The target was an ASCH domain-containing protein from Lentisphaerota.

Target sequence: MKVLSVRQPWAWLIVSGFKNIENRTWKTDYRGELFIHASQGFDWTALEWLEQFWEYQTLVCRHFGIRGPSITMRKEEFGAIVGYADLTDCVRNANSIWAMPGCWHWELHRALQLAPIQMKGRLGIFEIPEPEALR

Starting nanobody, numbered sequentially along the chain: QVQLQESGGGLVQAGGSLRLSCAASGIIISRVLSAWYRQTPGKQRERIAIIKRRGTTYYVDSVKGRFTISRDDAKNTMYLQMNSLIPEDTAVYYCNLATLENFREQHFWGRGTQVTVSS

Co-folded model of the target and the binder:
């Protein structure tokens, strides 16, 4: 299985089917099924980014139970595989609200959410044997 | 009806400066994601700069430090200040506004303005 670690709330937005671009400083030639591992950290700059897209900000805040600087819900969705998507392209010019200038835009489609599978993340795309829970 | 009008393009010598303007009507520019794109012949349009509702900016590496995106909310107008221009900056420049409504992304485009940088 090919896996990519992504900080929350971005990981949840991907596997829920809302976020169709992952921004990276490096490109990949890999195409196909990509499992999304949610890292341990929460990217608080995501809430600042989402101020202009209040519908997504509201969803994120409700899902994680955001109360000031605290995360009160969904702690099992950190340090875990949380779903997968199909990596269909890797470009610099995606036309999406999720695409950041100066990044490679990894185009993701057909996202599916999974029950969390706890594991440690790694840098880059990493490969693991298929977990017994998916068998 | 949303209308975007770019202006300020033209011919400039390398090392020179230009300021592009994008006047918006039918949409409040400070409430949306605003961006400049450029397109060279035979290539896809690329987003080179964005400005968020609260004024935070992002740039591609090729223009960072040379170009500045800004906004005048009273005039409902976005700007791109282009300094230290080089021949590879030659392109048609487009303004773009992006909105989200009921989780549906919508884009509005200007007609474009030509920038030509001579050596």
């Amino acid at each position: 299985m090919k896996v990519l670690s992504v900080r929350q709330p971005w990981a949840w937005l991907i596997v829920s089917g809302f976020k169709n671009i992952e921004n990276r400083t490096w490109k990949t030639d890999y195409r196909g099924e990509l499992f999304i591992h949610a890292s341990q950290g929460f990217d608080w700059t995501a809430l600042e980014w989402l101020e202009q897209f209040w519908e997504y900000q509201t969803l994120v805040c409700r899902h994680f139970g955001i109360r000031g600087p605290s995360i009160t819900m969904r702690k099992e969705e950190f340090g875990a595989i949380v779903g997968y998507a199909d990596l269909t392209d890797c470009v610099r010019n995606a036309n999406s609200i999720w695409a950041m200038p100066g990044c490679w835009h990894w185009e993701l489609h057909r996202a599916l959410q999974l029950a969390p599978i706890q594991m440690k993340g790694r840098l880059g795309i990493f490969e693991i044997p298929e977990p017994e829970a998916l068998r | 009806q949303v209308q975007l009008q770019e202006s300020g393009g033209g011919l400039v010598q390398a090392g020179g400066s230009l300021r592009l303007s994008c006047a918006a009507s039918g949409i409040i520019i400070s409430r949306v994601l605003s961006a400049w794109y450029r397109q060279t012949p035979g290539k896809q349009r690329e987003r080179i700069a964005i400005i968020k509702r609260r004024g935070t900016t992002y740039y591609v590496d090729s223009v960072k430090g040379r170009f500045t995106i800004s906004r005048d909310d009273a005039k409902n107008t976005m700007y791109l200040q282009m300094n230290s221009l080089i021949p590879e900056d030659t392109a048609v420049y487009y303004c773009n506004l992006a909105t989200l409504e009921n989780f549906r992304e919508q884009h509005f485009w200007g007609r474009g303005t030509q920038v030509t940088v001579s050596s």

All structures and binding outcomes here were predicted by computation, and none was measured in an assay.

## Variant 1: positions 56, 100 and 103

With p.Thr56Ser, p.Leu100Phe and p.Phe103Gly, the nanobody was expected to be a far weaker binder than the starting design, which remained the reference. No reliable pose emerged. In CDR3, Leu100 had rested against target Phe53 and Tyr56, and Phe103 against target Phe18, Glu55, Tyr56 and Leu59, whereas Thr56 in CDR2 had no consistent contact. Stripping away the Phe103 ring was a plausible cause, although the substitutions were not separated.

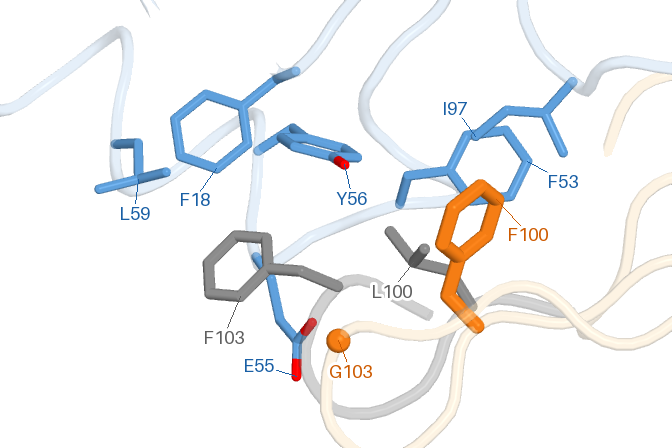
Binder p.Leu100Phe and p.Phe103Gly, overlaid on the earlier pose near target Phe53, Tyr56 and Leu59, with old side chains gray, new ones orange and target residues blue. The close-ups each come from a single predicted structure, whose polar contacts are dashed; only those that persist from model to model count as bonds in the text.

## Variant 2: positions 33 and 59

The pair p.Leu33Met and p.Tyr59Phe was about level with the reference by the score and was not kept. In CDR1, the flexible methionine preserved leucine's contacts with target Trp49, Gln52 and Phe53 and also reached Ile97, without evident benefit. Binder residue 59, in CDR2, only grazed target Pro101 with or without its hydroxyl.

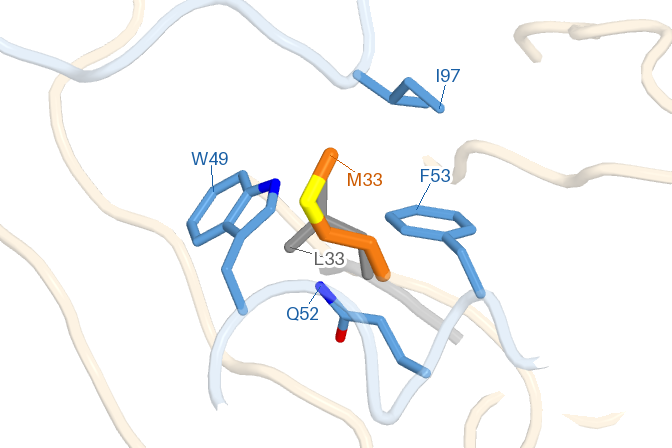
Binder p.Leu33Met beside target Trp49, Gln52, Phe53 and Ile97.

## Variant 3: position 100

The substitution p.Leu100Ile was superior by the score and became the reference. Isoleucine still lay against target Phe53 and Tyr56 and added Ile97, suggesting that its branching fitted this hydrophobic patch better. The gain came despite losses elsewhere, including the hydrogen bond from binder Lys52 to the target Glu48 backbone and the contact of binder Tyr58 with target Trp49.

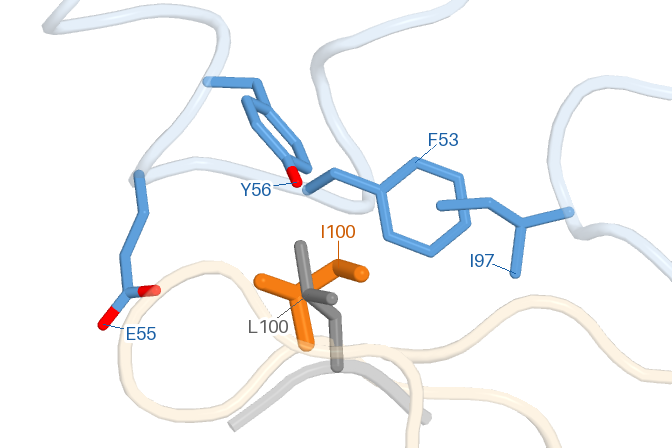
Binder p.Leu100Ile among target Phe53, Tyr56 and Ile97.

## Variant 4: positions 33, 99 and 103

Combining p.Leu33Phe, p.Thr99Pro and p.Phe103Tyr gave a variant far inferior by the score, and it was discarded. It could not be placed with confidence. Binder Leu33 had sat against target Trp49 and Phe53, Thr99 had brushed Phe53, and Phe103 had lain against Phe18, Glu55 and Tyr56. Extra bulk, a proline constraining CDR3 or a hydroxyl in a largely nonpolar site could each have been responsible.

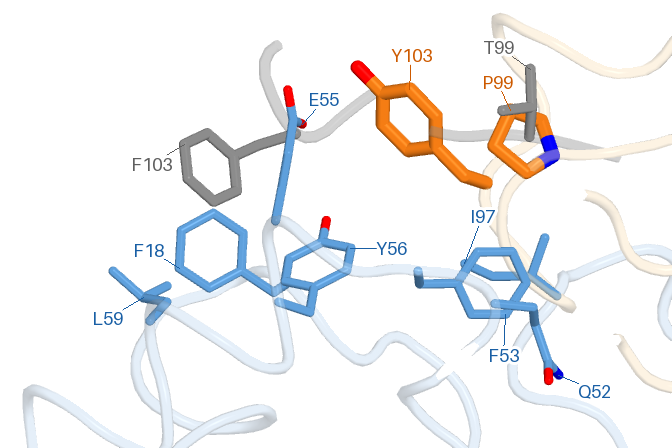
Binder p.Phe103Tyr and p.Thr99Pro, overlaid on the earlier pose near target Phe18, Phe53, Glu55 and Tyr56.

## Variant 5: positions 101 and 107

A variant carrying p.Glu101Ile and p.His107Phe, both in CDR3, was expected to be a weaker binder, so the reference stood. Binder residue 101 lost its marginal contact with target Glu55. Where histidine had skimmed target Asn95 and Ile97, phenylalanine settled against Ser96 and Ile97, while binder Glu105 stopped packing against Ser96. These small shifts did not clearly explain the decline.

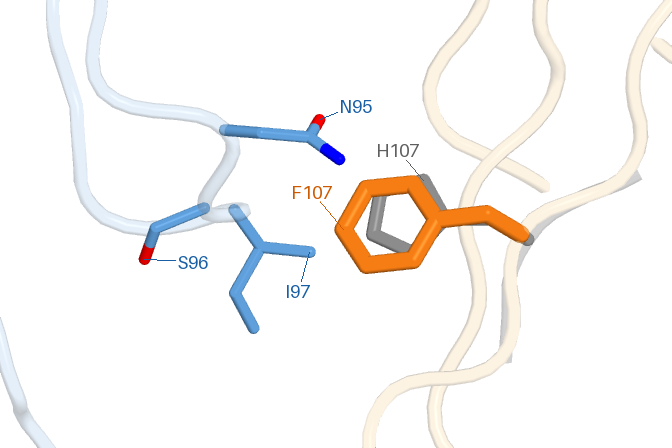
Binder p.His107Phe beside target Asn95, Ser96 and Ile97.

## Variant 6: position 33

On its own, p.Leu33Phe was far inferior by the score and was dropped. No credible pose remained, so the space that leucine occupied beside target Trp49 and Phe53 probably could not take a rigid ring, though it had accepted methionine. This substitution alone could have accounted for variant 4.

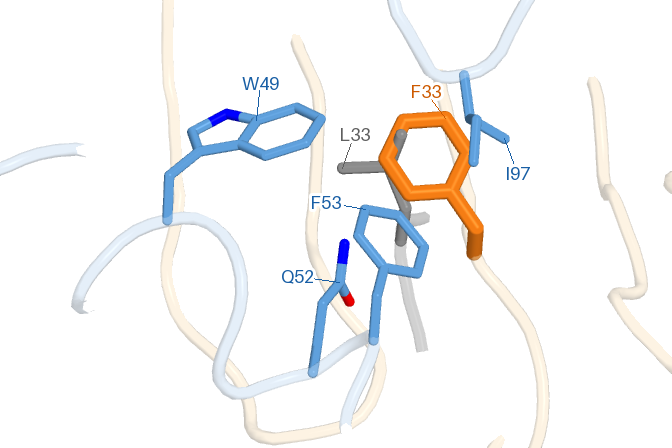
Binder p.Leu33Phe near target Trp49, Gln52 and Phe53.

## Variant 7: position 105

The CDR3 substitution p.Glu105Leu was expected to make a much weaker binder and was not retained. Glutamate had lain along the target loop at Ser96 and Ile97, hydrogen bonding to Ser96 and to the Ile97 backbone. Leucine's side chain cannot make such bonds, which may be why the model found no dependable pose.

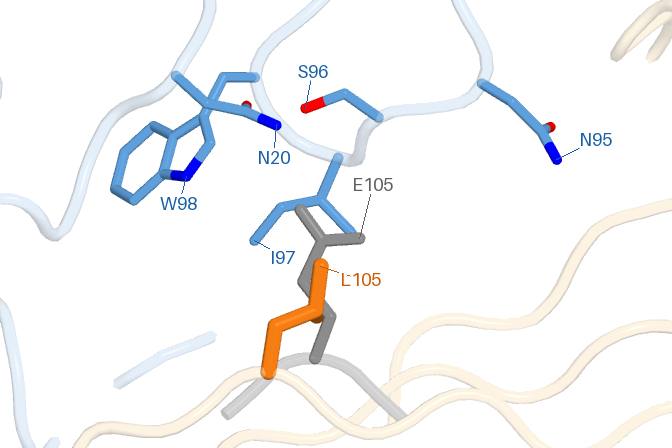
Binder p.Glu105Leu near target Ser96, Ile97 and Trp98.

## Variant 8: position 105

With p.Glu105Ala, the design was far inferior by the score, and the reference was unchanged. Alanine still touched target Ile97, but the hydrogen bonds and the Ser96 contact were gone. Since a small side chain fared badly too, the missing carboxylate seemed a better explanation than crowding by leucine.

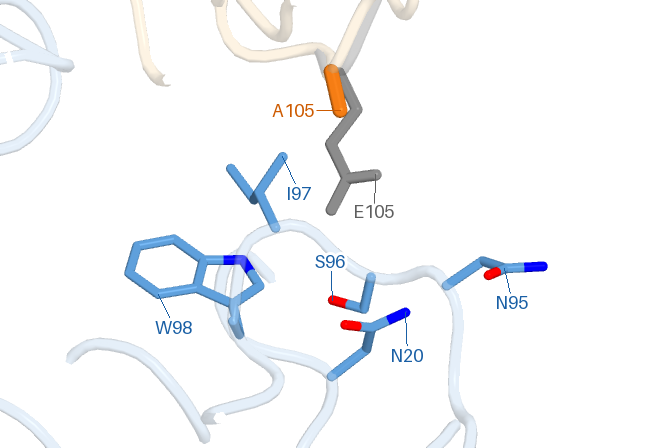
Binder p.Glu105Ala near target Ser96, Ile97 and Trp98.

## Variant 9: positions 53 and 98

Together, p.Arg53Phe and p.Ala98Ser were inferior by the score and were set aside. In CDR2, Arg53 had hydrogen bonded to the backbone of target Glu51 and lain against Gln52; phenylalanine touched both but lacked the bond. Binder residue 98, in CDR3, stayed at the fringe of target Phe53 and Ile97. The lost bond was the likelier cause, though serine could not be excluded.

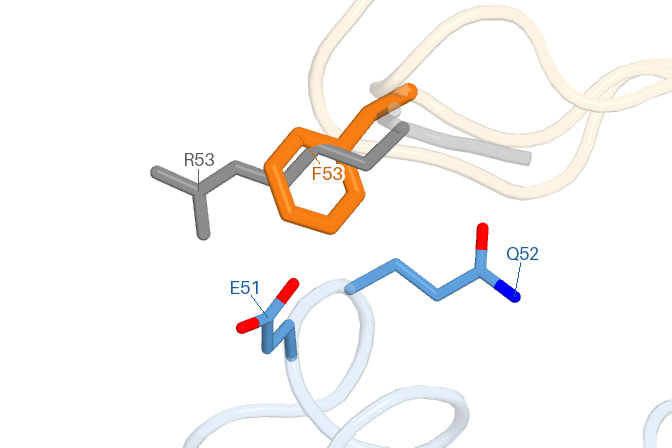
Binder p.Arg53Phe beside target Glu51 and Gln52.

## Variant 10: positions 52, 99 and 101

The combination of p.Lys52Gln, p.Thr99Arg and p.Glu101Ile was expected to be a stronger binder and became the reference. In CDR2, glutamine kept lysine's contact with target Trp49 but not that with target Gln52. Binder residues 99 and 101 remained only loosely in touch with target Phe53 and Glu55, respectively. Elsewhere, binder Ile50 gained target Met100, and binder Arg54 gained target Glu48. CDR2 may have seated better, or removing a negative charge near Glu55 may have helped, but no single substitution could be credited.

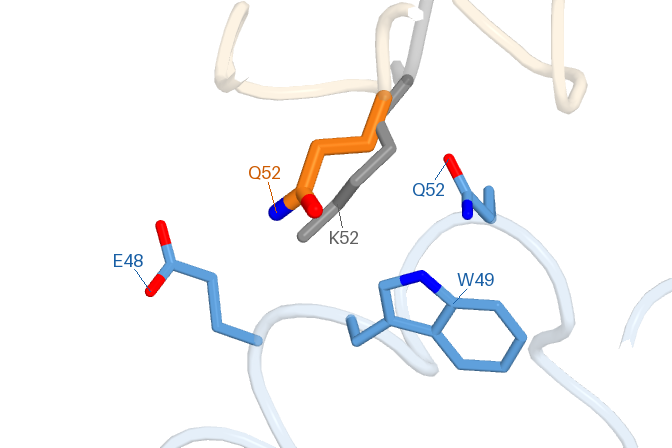
Binder p.Lys52Gln beside target Glu48, Trp49 and Gln52.

## Variant 11: positions 100 and 107

Introducing p.Ile100Phe and p.His107Phe yielded a design superior by the score, and both were carried forward. Binder Phe100 held on to target Phe53, Tyr56 and Ile97 and extended to Trp98, an aromatic neighborhood well suited to a ring. Phe107 rested on target Ser96 and Ile97, replacing histidine's glancing contact. Binder Ala98 also closed onto Ile97, while Arg54 stopped packing against target Glu51.

Fuller burial of the hydrophobic patch probably helped, though the two contributions were not separated. Both phenylalanines had appeared in poorer designs, variants 1 and 5, so their value apparently depended on the accompanying residues.

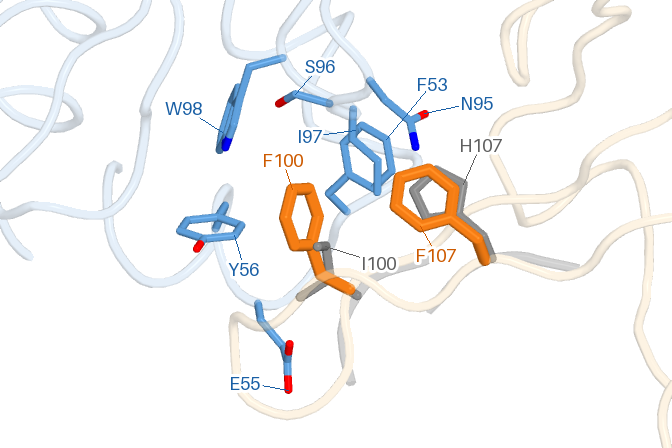
Binder p.Ile100Phe and p.His107Phe among target Phe53, Tyr56, Ser96, Ile97 and Trp98.

## Variant 12: position 105

The variant with p.Glu105Asp was expected to be a far weaker binder and was rejected. Aspartate kept the charge but lost the hydrogen bonds to target Ser96 and Ile97, merely brushing Tyr56 and Ile97. Binder Ala98 and Phe100 also lost Ile97, Phe100 picked up target Glu55, and Arg53 came off target Gln52. One methylene shorter, the side chain apparently could not reach the loop, and its neighbors shifted in turn.

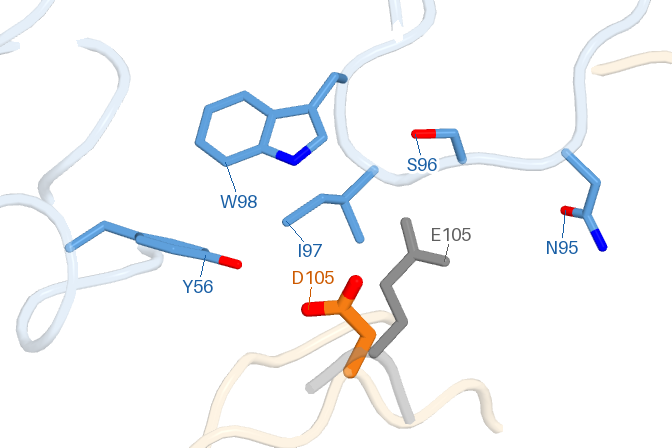
Binder p.Glu105Asp near target Tyr56, Ser96 and Ile97.

## Variant 13: position 103

By the score, p.Phe103Leu was roughly equal to the reference, which kept its phenylalanine. Leucine covered the same target residues, Phe18, Glu55, Tyr56 and Leu59, and its backbone preserved the hydrogen bonds to Glu55 and Tyr56. The site seemed to need hydrophobic bulk rather than aromaticity, consistent with the suspicion about glycine in variant 1.

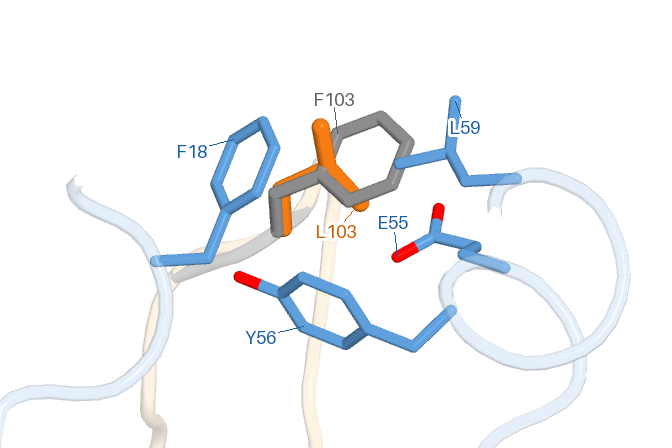
Binder p.Phe103Leu among target Phe18, Glu55, Tyr56 and Leu59.

## Variant 14: positions 52 and 59

The CDR2 pair p.Gln52Tyr and p.Tyr59Trp was far inferior by the score and was not adopted. Binder Tyr52 kept the contact with target Trp49, added a hydrogen bond to it and reached target Gln52. Binder Trp59 still grazed target Pro101 but no longer Gly102, and binder Ile50 lost target Met100. The larger rings may have displaced CDR2, but the contacts hardly accounted for so steep a fall.

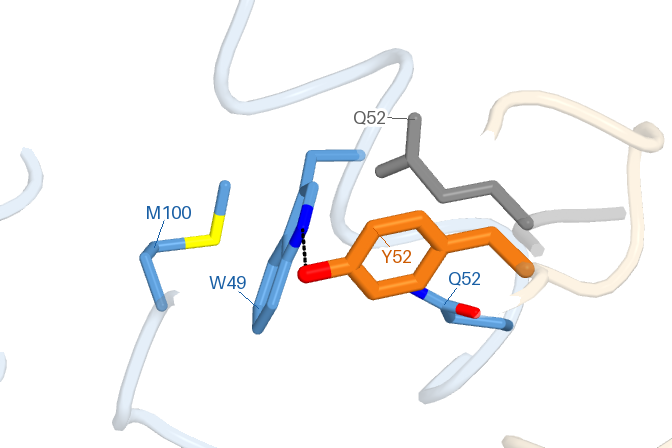
Binder p.Gln52Tyr near target Trp49, Gln52 and Met100.

## Variant 15: position 54

A weaker binder was expected from p.Arg54Tyr, so arginine stayed. This CDR2 residue had lain against target Glu48 and formed a salt bridge with Glu51. Tyrosine only rested against Glu51, and neighboring binder Arg53 lost its hydrogen bond to that residue's backbone. New contacts, from binder Gln52 to target Gln52 and from binder Phe107 to target Asn95, did not compensate. The acidic face of this target helix appeared to prefer a positive charge.

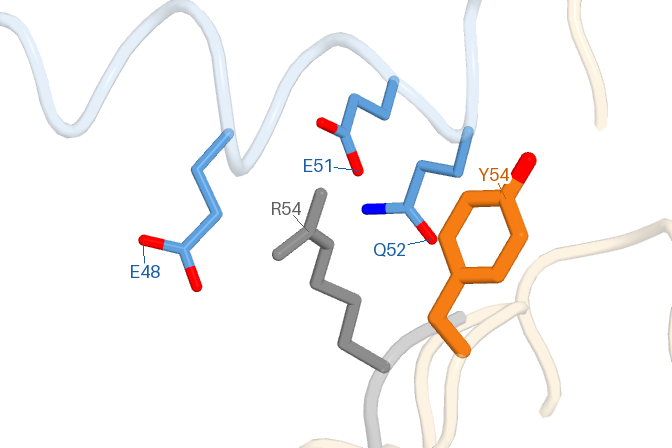
Binder p.Arg54Tyr beside target Glu48, Glu51 and Gln52.

## Variant 16: positions 53 and 105

Pairing p.Arg53Asn with p.Glu105Thr left the design far inferior by the score, and neither was kept. The pose became uncertain. Both replacements were polar but short, and probably could not reproduce the hydrogen bonds of Arg53 to the target Glu51 backbone or of Glu105 to target Ser96 and Ile97. Given the earlier results at position 105, threonine alone may have been enough.

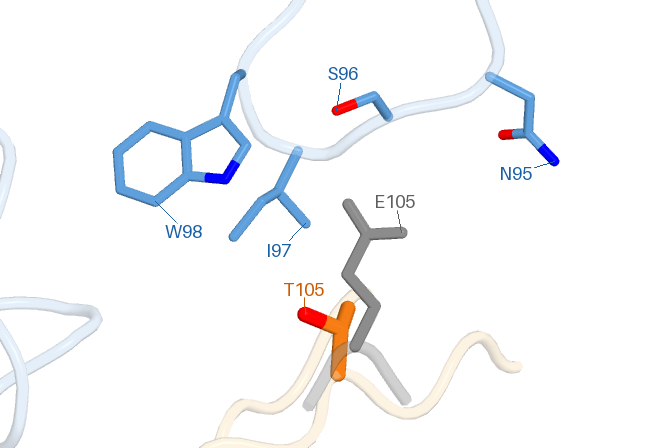
Binder p.Glu105Thr near target Ser96, Ile97 and Trp98.

## Variant 17: positions 33, 59 and 99

With p.Leu33Lys, p.Tyr59Asn and p.Arg99Ile, the nanobody was expected to be a much weaker binder, and the reference held. No trustworthy complex was obtained. Binder Leu33 had nestled against target Gln52 and Phe53, whereas Tyr59 and Arg99 had been peripheral. Burying a charge beside target Phe53 was the most plausible problem, although lysine was never tried alone.

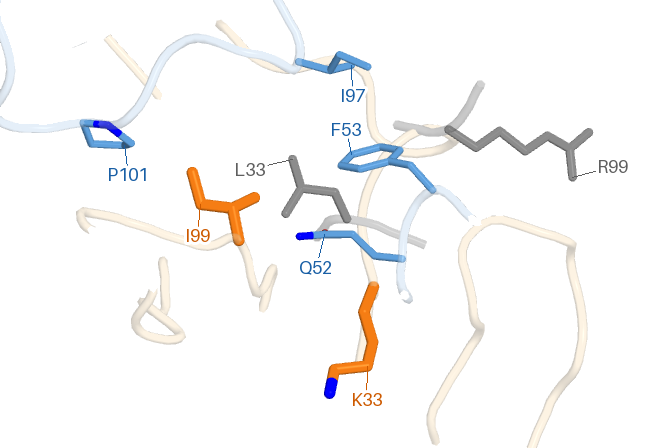
Binder p.Leu33Lys and p.Arg99Ile near target Gln52, Phe53 and Ile97.

## Variant 18: positions 59 and 100

The substitutions p.Tyr59Phe and p.Phe100Trp were together far inferior by the score and were not taken up. Tryptophan kept the contacts with target Phe53, Tyr56, Ile97 and Trp98 and added a hydrogen bond to Tyr56. However, binder Phe103 lost its backbone bond to Tyr56, and Glu105 its bond to target Ser96. Binder Arg53 left target Gln52, while Arg54 regained packing against Glu51. Binder Phe59 stayed peripheral and had been tolerated in variant 2, so the likelier cause was an oversized indole pushing CDR3 out of place.

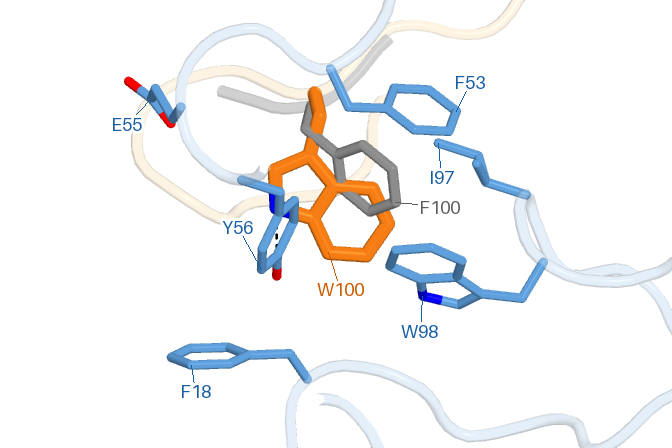
Binder p.Phe100Trp among target Phe53, Tyr56, Ile97 and Trp98.

## What the predictions favored

The best design was variant 11, expected to be a far stronger binder than the start and modelled with a confident interface. It carried p.Lys52Gln, p.Thr99Arg, p.Leu100Phe, p.Glu101Ile and p.His107Phe.

Final sequence: QVQLQESGGGLVQAGGSLRLSCAASGIIISRVLSAWYRQTPGKQRERIAIIQRRGTTYYVDSVKGRFTISRDDAKNTMYLQMNSLIPEDTAVYYCNLARFINFREQFFWGRGTQVTVSS

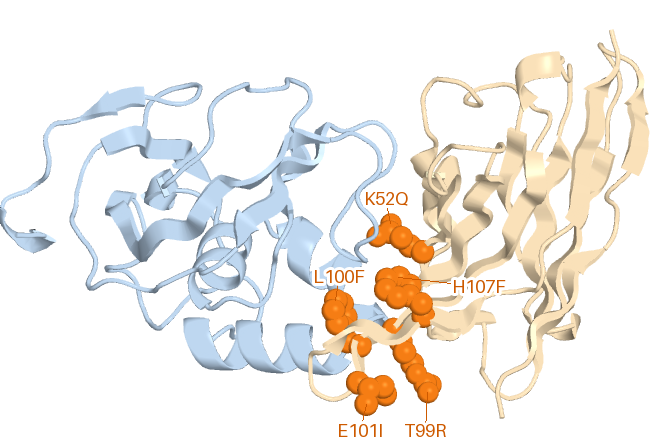
The final complex, with the target pale blue, the binder pale orange and side chains that differ from the start as orange spheres.

The predictions favored hydrophobic side chains of well-matched size: phenylalanine at binder position 100 against target Phe53, Tyr56, Ile97 and Trp98; phenylalanine or leucine at 103 against Phe18, Tyr56 and Leu59; and leucine or methionine at 33 beside Phe53. The best design also covered target Ser96 and Ile97 with Phe107.

Around this core they favored long polar side chains: binder Glu105 bonding to target Ser96 and Ile97, and binder Arg53 and Arg54 facing the helix at target Glu48 to Gln52. Binder Gln44, Arg47, Ile50, Tyr58 and Val60 engaged the target loop from Asn93 to Pro101, and the Asn102 backbone bonded to target Glu55, but these positions were never varied.

The changes to avoid were replacing Glu105, even with aspartate, placing a ring at 33 and giving up Arg54. Less certainly, because they came in combinations, the predictions also disfavored replacing Arg53, lysine at 33, tryptophan at 100, glycine at 103 and larger rings at 52 and 59.